The target is a STAS domain-containing protein from Nocardiaceae.

Here is its sequence: MNNELADPATAAIAKGDVVFIGSSAALEDARTLAGALGHRRADTVDSSIDCAVVDDDVLDGICTATQAALLVQVRALDVPVLTVHDARTRFRIAAGVLSPT

And here is our starting binder: SRERMRRAARILIEIWEAFAGVDVSEMRDDLIELFREEGIELDDEDFRSARPGPSQADRLRSLARAARARLSPELRARLRRIFARYLQRPPR

Co-folded model of the target and the binder:
Amino acid sequence: MNNELADPATAAIAKGDVVFIGSSAALEDARTLAGALGHRRADTVDSSIDCAVVDDDVLDGICTATQAALLVQVRALDVPVLTVHDARTRFRIAAGVLSPT
Amino acid sequence: SRERMRRAARILIEIWEAFAGVDVSEMRDDLIELFREEGIELDDEDFRSARPGPSQADRLRSLARAARARLSPELRARLRRIFARYLQRPPR
């Protein structure tokens, strides 16, 4: 029985955007997990992002000038900054909560 | 080998200050404690501000790989978490 007479004027509440800074395979995996959870990928840093996920190399200072500029922009915002490891853990836990069965 | 690790720590601290504009004096106690656990004594001279400019930051970033190689993976992971925490704070 379908009890979900959805209010069509209520667009689905989008999850907040996440910016990813880096180029590693582990960062790409985190991006894929976030996308599967409905997080939109942000290409720029602005006040609408929920958090930033920063590659290990970038945090170690091994980064391009573009990546460094993005990190400076993130520092200007009061948003969580996650390592790739912490982000993958957080997204994996969130995915487990959304068990379909 | 300890002197090499101490030099590597200095390079990373300078990179963070130059590259992200982080006031590393706010991180000082956390960094001293962390490196002490690894047998490396940092002192006030290791945190003397140089305030490198943008072109010097590029030079420091070219050294980042070599400096990182001197530190254990466990220490690097802990350093990243400290740095990431301080990146959330607005500039002083």
């Amino acid at each position: 029985m379908n009890n979900e007479l959805a209010d069509p004027a209520t667009a689905a509440i989008a999850k907040g955007d996440v910016v990813f800074i880096g180029s590693s395979a582990a960062l790409e995996d985190a991006r894929t997990l976030a996308g599967a959870l409905g997080h939109r990928r942000a290409d720029t840093v602005d006040s609408s992002i929920d958090c930033a996920v920063v590659d290990d190399d970038v945090l170690d200072g091994i980064c391009t000038a573009t990546q460094a500029a993005l990190l400076v922009q993130v520092r200007a915002l009061d948003v969580p900054v996650l390592t790739v490891h912490d982000a993958r853990t957080r997204f994996r836990i969130a995915a487990g909560v959304l068990s379909p069965t | 080998s300890r002197e090499r690790m101490r030099r590597a720590a200095r390079i990373l601290i300078e990179i963070w200050e130059a590259f992200a504009g982080v006031d590393v004096s706010e991180m000082r106690d956390d960094l001293i404690e962390l490196f002490r656990e690894e047998g490396i004594e940092l002192d006030d001279e290791d945190f003397r501000s140089a305030r490198p400019g943008p072109s010097q930051a590029d030079r420091l970033r070219s050294l980042a790989r070599a400096a990182r190689a001197r530190l254990s993976p466990e220490l690097r992971a802990r350093l990243r978490r400290i740095f990431a925490r301080y990146l959330q704070r607005p500039p002083r």

Every structure here is predicted, and every verdict on binding is computed from those structures rather than measured.

## Mutant 1: L12->Q

We begin in the binder's first helix, where L12 only grazes the target's D60. The predicted outcome for L12->Q, compared with the starting binder, is a gain.

The glutamine hydrogen-bonds to the backbone of D60, which leucine's side chain cannot do, and that probably explains the benefit. Elsewhere, binder E26 gains a salt bridge to target R75. This mutant becomes the template, our best design so far, on which the next swaps are made.

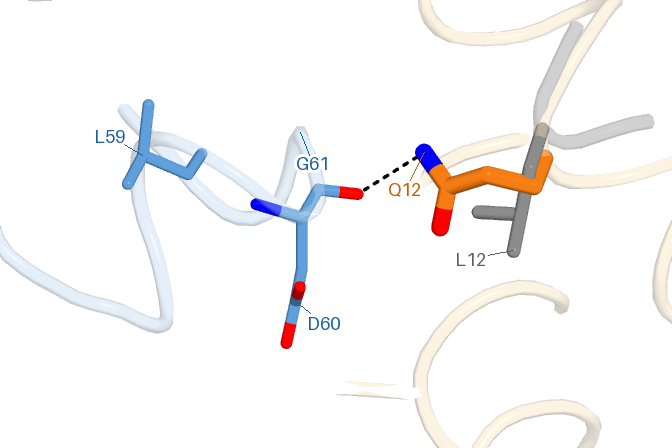
L12->Q beside target L59, D60 and G61, with the old side chain gray, the new one orange and the target's residues blue. Each close-up shows one of several predicted models, with close polar atoms joined by dashes; only those that persist from model to model count as bonds in the text.

## Mutant 2: A20->L + R61->G

Binder A20, in helix 1, brushes target V72, while R61, in helix 3, hydrogen-bonds to the backbone of target C63. If A20->L + R61->G is introduced, binding is predicted to weaken.

The leucine reaches target A68 and L71, but glycine makes no lasting contact. Losing the arginine's bond, or putting flexible glycine in a helix, may outweigh the new packing. We keep the template.

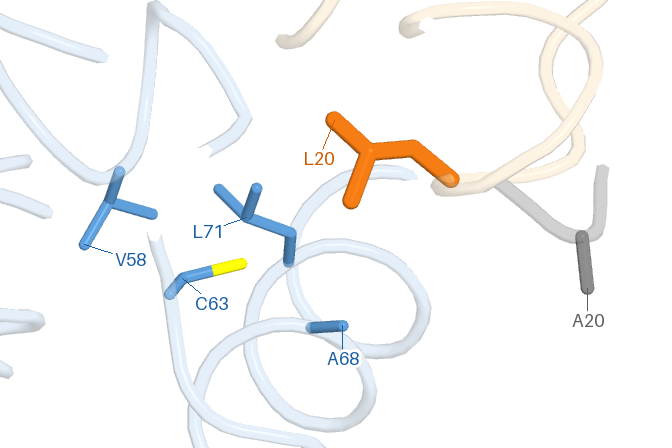
A20->L near target V58, C63, A68 and L71, with the old binder laid onto the new pose.

## Mutant 3: Q88->V

In helix 4, Q88 rests against target P80 and V81. We alter the binder by Q88->V, and its modelled grip loosens sharply.

Valine touches the same residues, though binder E26, R89 and P91 lose their hold on target R75. Perhaps a side chain branched so near the backbone shifts the binder's tail. The swap is dropped.

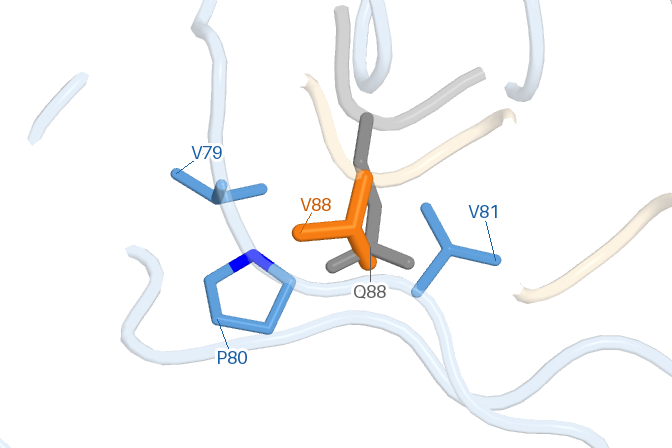
Q88->V beside target V79, P80 and V81.

## Mutant 4: A20->F + Q88->N

Binder A20 scarcely reaches target V72, and binder Q88 lies against target P80 and V81. Once A20->F + Q88->N is in the sequence, predicted affinity is higher.

The ring spreads across target V58, G61, C63, A68 and L71, taking over much of that surface from binder F19. The asparagine touches target V81 and hydrogen-bonds to its backbone. Either the hydrophobic coverage or the bond could be responsible, and both swaps enter the template.

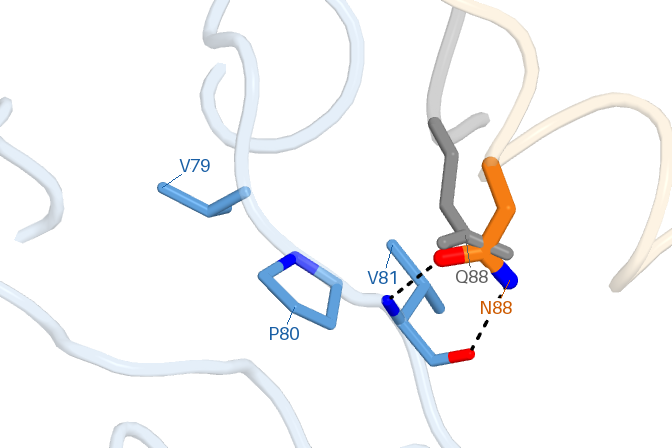
Q88->N with target V79, P80 and V81.

## Mutant 5: R80->K + Y86->F

In binder helix 4, R80 touches target L59 and forms salt bridges with D56 and D60, while Y86 leans on target R75. Against the template, the computed outcome for R80->K + Y86->F is a large loss.

Lysine keeps the bridge to D60 but not to D56, and phenylalanine hardly meets R75. Arginine's broad charged group probably spans these acids better, though the missing tyrosine hydroxyl may also matter. Neither swap stays.

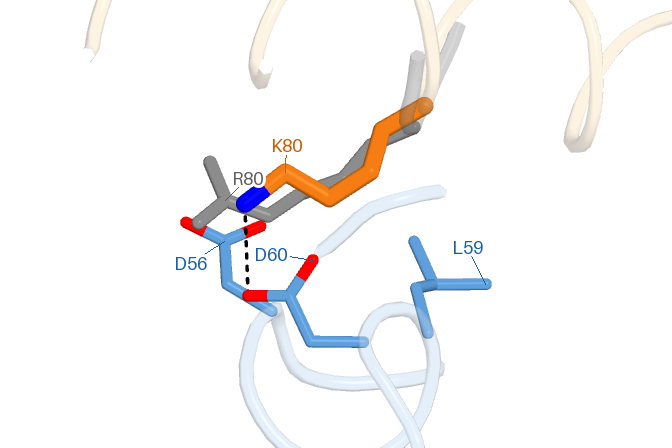
R80->K facing target D56, L59 and D60.

## Mutant 6: R59->E

Binder R59, in helix 3, has no consistent partner on the target. If we introduce R59->E, binding is expected to stay about the same.

Glutamate finds no partner either, so the charge reversal probably lies too far from the interface to matter. The template keeps R59.

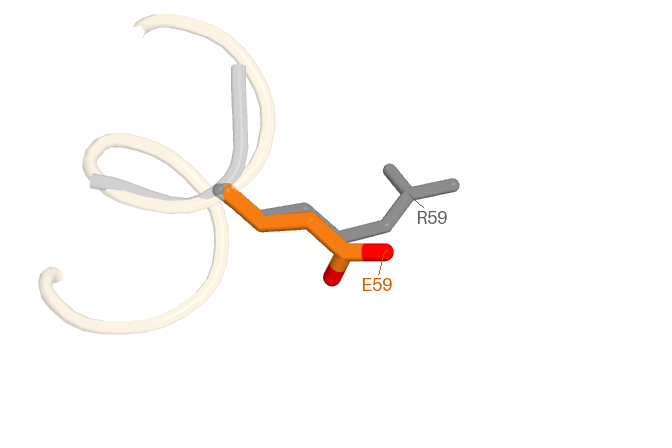
R59->E, with no target residue close enough to draw.

## Mutant 7: F20->I + N88->L

Binder F20 covers the target patch around C63, A68 and L71, and N88 bonds to the backbone of target V81. The binder is altered by F20->I + N88->L, and its predicted grip is much looser.

Isoleucine holds only L71 of that patch, and leucine meets target P80 and V81 without a hydrogen bond. Reduced coverage and the missing bond may both contribute. We discard the pair.

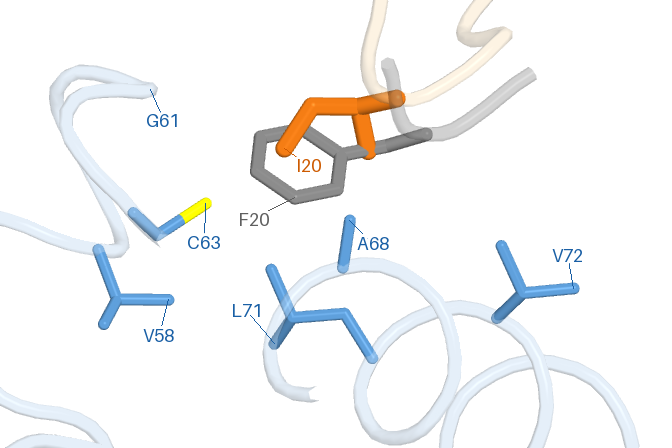
F20->I among target V58, G61, C63, A68, L71 and V72.

## Mutant 8: N88->R

Now binder N88, the partner of target V81, changes alone. Once N88->R is in place, computed affinity is far lower.

Arginine lies against target P80, giving up both the packing and the bond at V81. This suggests that a short amide suits the target's strand better than a long, charged chain. N88 stays.

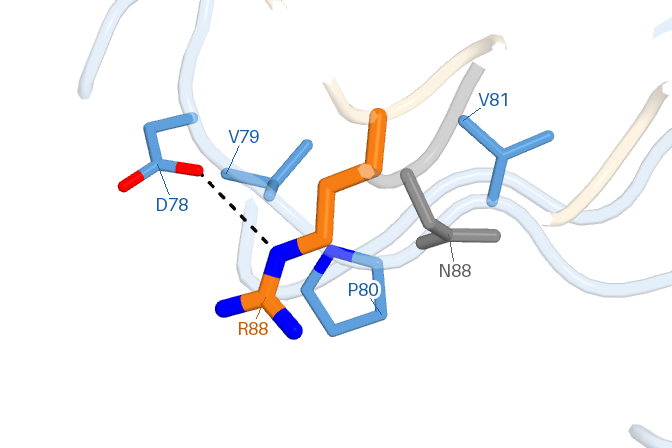
N88->R alongside target D78, V79, P80 and V81.

## Mutant 9: R61->S + R65->K

Back in binder helix 3, R61 bonds to the backbone of target C63, and R65 presses against target I62. The predicted result of R61->S + R65->K, relative to the template, is a heavy loss.

Yet serine keeps the bond, lysine keeps the packing, and binder F19 and A57 even add contacts. The contacts do not explain this result, and the template stands.

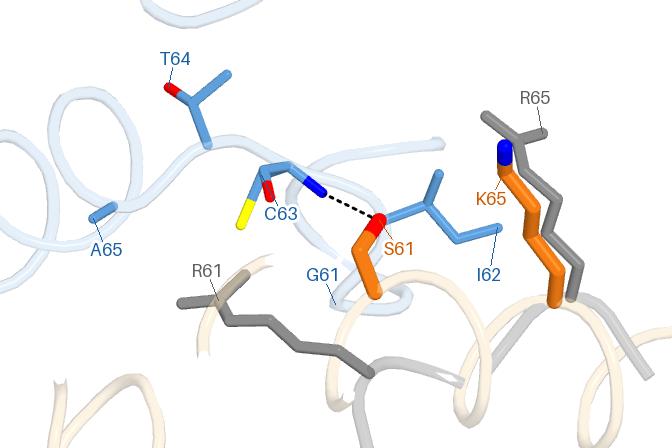
R61->S + R65->K beside the target stretch from G61 to A65.

## Mutant 10: R61->Y + L87->I

Binder R61 has its bond to target C63, and L87, in helix 4, nestles among target L71, R75 and V81. If R61->Y + L87->I goes in, modelled binding weakens.

Tyrosine lies along target C63, T64 and A65 without that bond. Isoleucine loses L71, although its backbone bonds to R75. Either lost contact could account for the decline, and we keep neither swap.

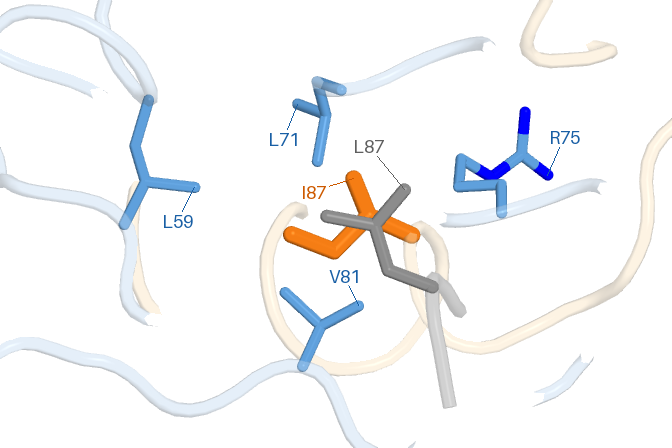
L87->I among target L59, L71, R75 and V81.

## Mutant 11: L87->F + N88->M

These binder neighbours both meet target V81, with L87 also reaching target L71 and R75. We make L87->F + N88->M, and the predicted grip slackens.

Phenylalanine lets go of V81. Methionine stretches over target V54, L59, V81, L82 and T83 but lacks asparagine's hydrogen bond, while binder F20 slips off target G61 and C63. The wider contact here apparently fails to repay those losses, so the template is unchanged.

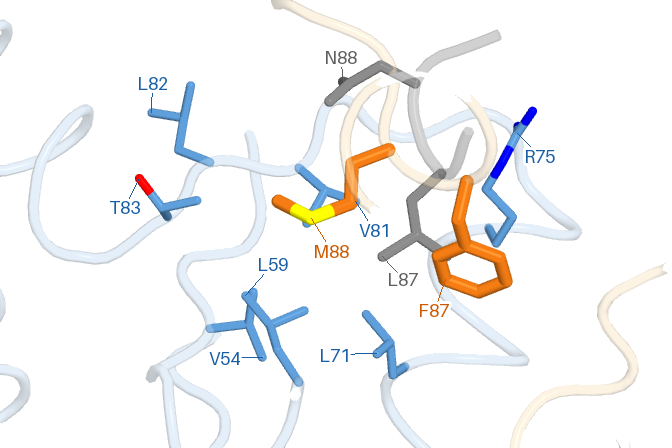
L87->F + N88->M with target V54, L59, L71, R75, V81, L82 and T83.

## Mutant 12: N88->L + R89->D

Binder N88 bonds to target V81, and R89, in the following loop, skims target R75. With N88->L + R89->D in the sequence, expected affinity is much lower.

Leucine touches target V81 and L82 without the bond, and aspartate finds no stable contact. The missing amide is again a plausible cause, though we cannot separate it from the charge reversal. Both swaps are set aside.

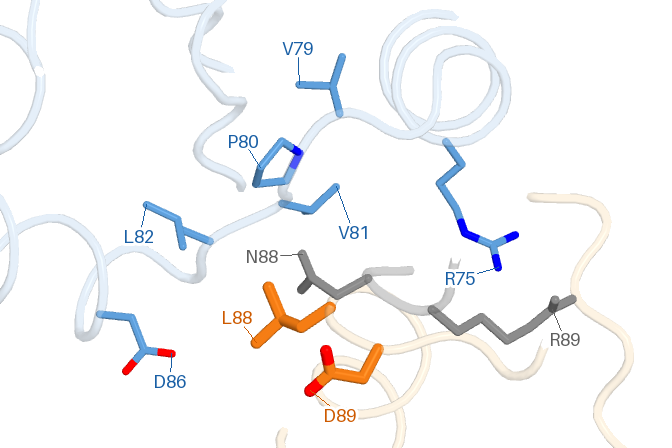
N88->L + R89->D near target R75, P80, V81, L82 and D86.

## Mutant 13: N88->D

Binder N88 both touches target V81 and bonds to its backbone. For N88->D, with the template as our comparison, the predicted outcome is a loss.

Aspartate has nearly the same shape and keeps a hydrogen bond, but the packing against V81 goes, as does binder F83's contact with target L71. A charged group probably pays more than a neutral amide for shedding water here. We retain asparagine.

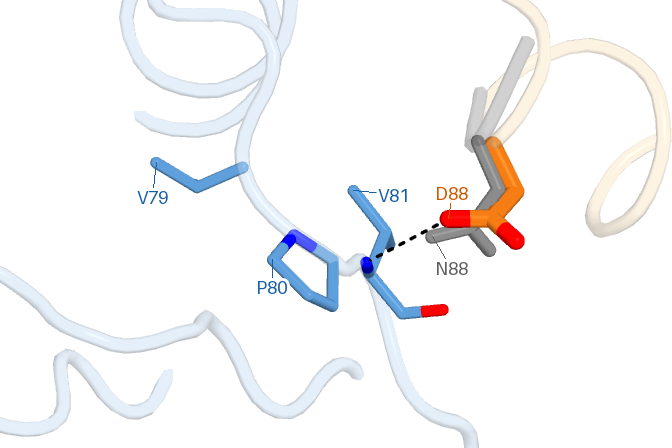
N88->D next to target V79, P80 and V81.

## Mutant 14: F20->A + N88->R

We return to binder F20, on the patch around target A68, and binder N88, at target V81. If F20->A + N88->R is introduced, binding is predicted to weaken greatly.

Alanine merely brushes target V72 and R75. Arginine forms a salt bridge with target D78 but leaves V81. That swap is already costly alone, so alanine's share is uncertain. Neither is carried forward.

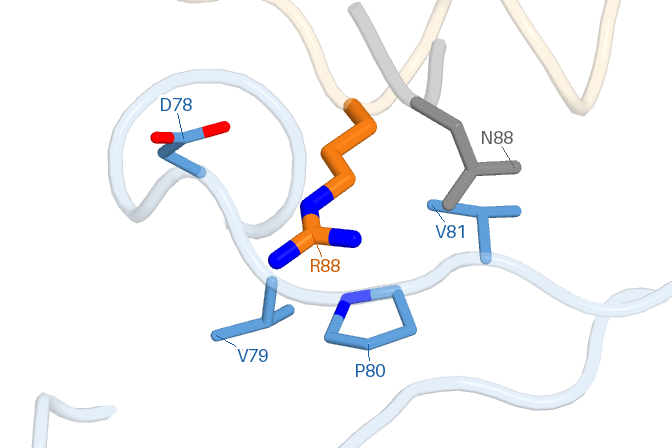
N88->R beside target D78, V79, P80 and V81.

## Mutant 15: F19->Q + L34->A

Binder F19, in helix 1, now rests only on target G61, and L34, in helix 2, makes no regular contact with the target. The binder is altered by F19->Q + L34->A, and its modelled grip tightens.

Glutamine hydrogen-bonds to the backbone of target G61 and C63 and touches A68, while binder F20 gains target V72. With that ring covering the hydrophobic patch, a polar neighbour may better suit the target's loop, though an indirect effect of L34->A remains possible. Both swaps join the template.

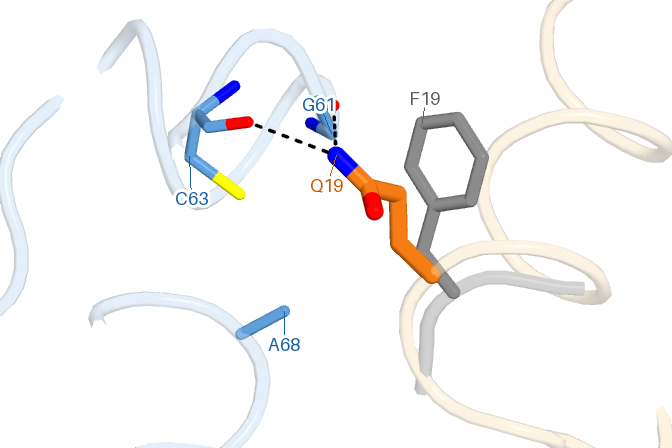
F19->Q with target G61, C63 and A68.

## Mutant 16: I15->N + R61->M

Binder I15, in helix 1, sits against target G61, while binder R61 touches and bonds to target C63. Once I15->N + R61->M is in, predicted affinity is essentially unchanged.

Asparagine bonds to the backbone of G61, and methionine lies against target I62 and C63, but binder Q19 loses its bonds to that loop. Gains and losses may roughly cancel. We stay with the template.

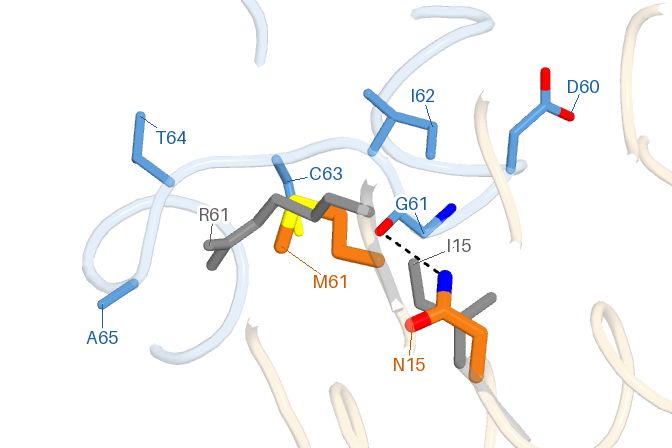
I15->N + R61->M along the target stretch from D60 to A65.

## Mutant 17: F20->V + R80->V

Binder F20 covers target G61, C63, A68, L71 and V72, and binder R80 bridges target D56 and D60. Against the template, the computed outcome for F20->V + R80->V is a large loss.

V20 reaches only L71 and V72, V80 cannot form salt bridges, and binder Q19 loses part of its hold. A new bridge from binder R76 to target D60 seems too little compensation. Either swap could dominate, and we take neither.

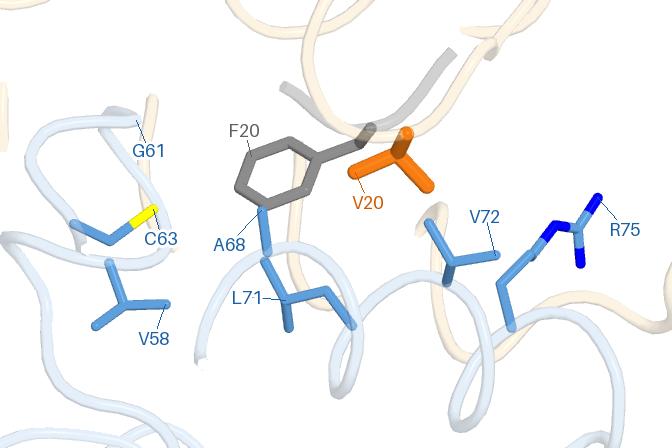
F20->V amid target G61, C63, A68, L71 and V72.

The best design overall is therefore mutant 15, which carries L12->Q + F19->Q + A20->F + L34->A + Q88->N and is predicted to bind far better than our starting binder.

Here is its sequence: SRERMRRAARIQIEIWEAQFGVDVSEMRDDLIEAFREEGIELDDEDFRSARPGPSQADRLRSLARAARARLSPELRARLRRIFARYLNRPPR

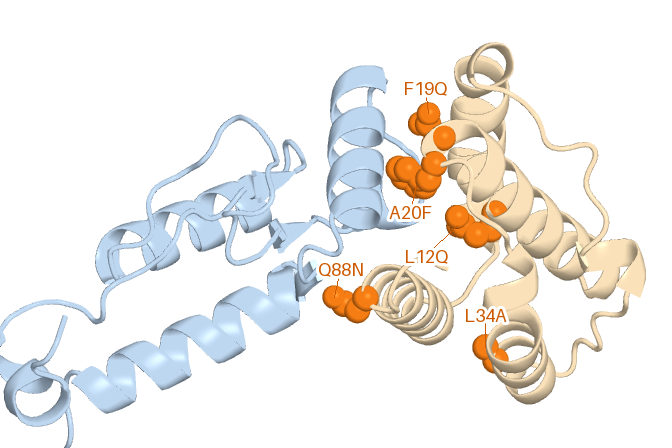
The final complex, with the target pale blue, the binder pale orange and the side chains that differ from the start as orange spheres.

So what does this target want? Along its backbone from L59 to C63, the predictions favor hydrogen-bonding side chains, supplied by binder Q12, W16, Q19 and R61. Next to them, they favor a large aromatic ring at binder position 20, covering the patch around target A68, L71 and V72. The target's acidic D56, D57 and D60 are met by binder arginines R68 and R80. Near target V81, the preference is for leucine at binder position 87 and a short, neutral amide at 88. Of these positions, only 12 and 88 are tested alone, and W16 and R68 are never varied.

The predictions argue most directly against valine, arginine or aspartate at binder position 88. From paired swaps, they also discourage shrinking F20 or replacing R80 or L87. Changing R61 calls for care too, since only methionine, alongside I15->N, breaks even. And extra contacts are no reason in themselves to accept a swap, especially one that gives up the side-chain hydrogen bond to target V81.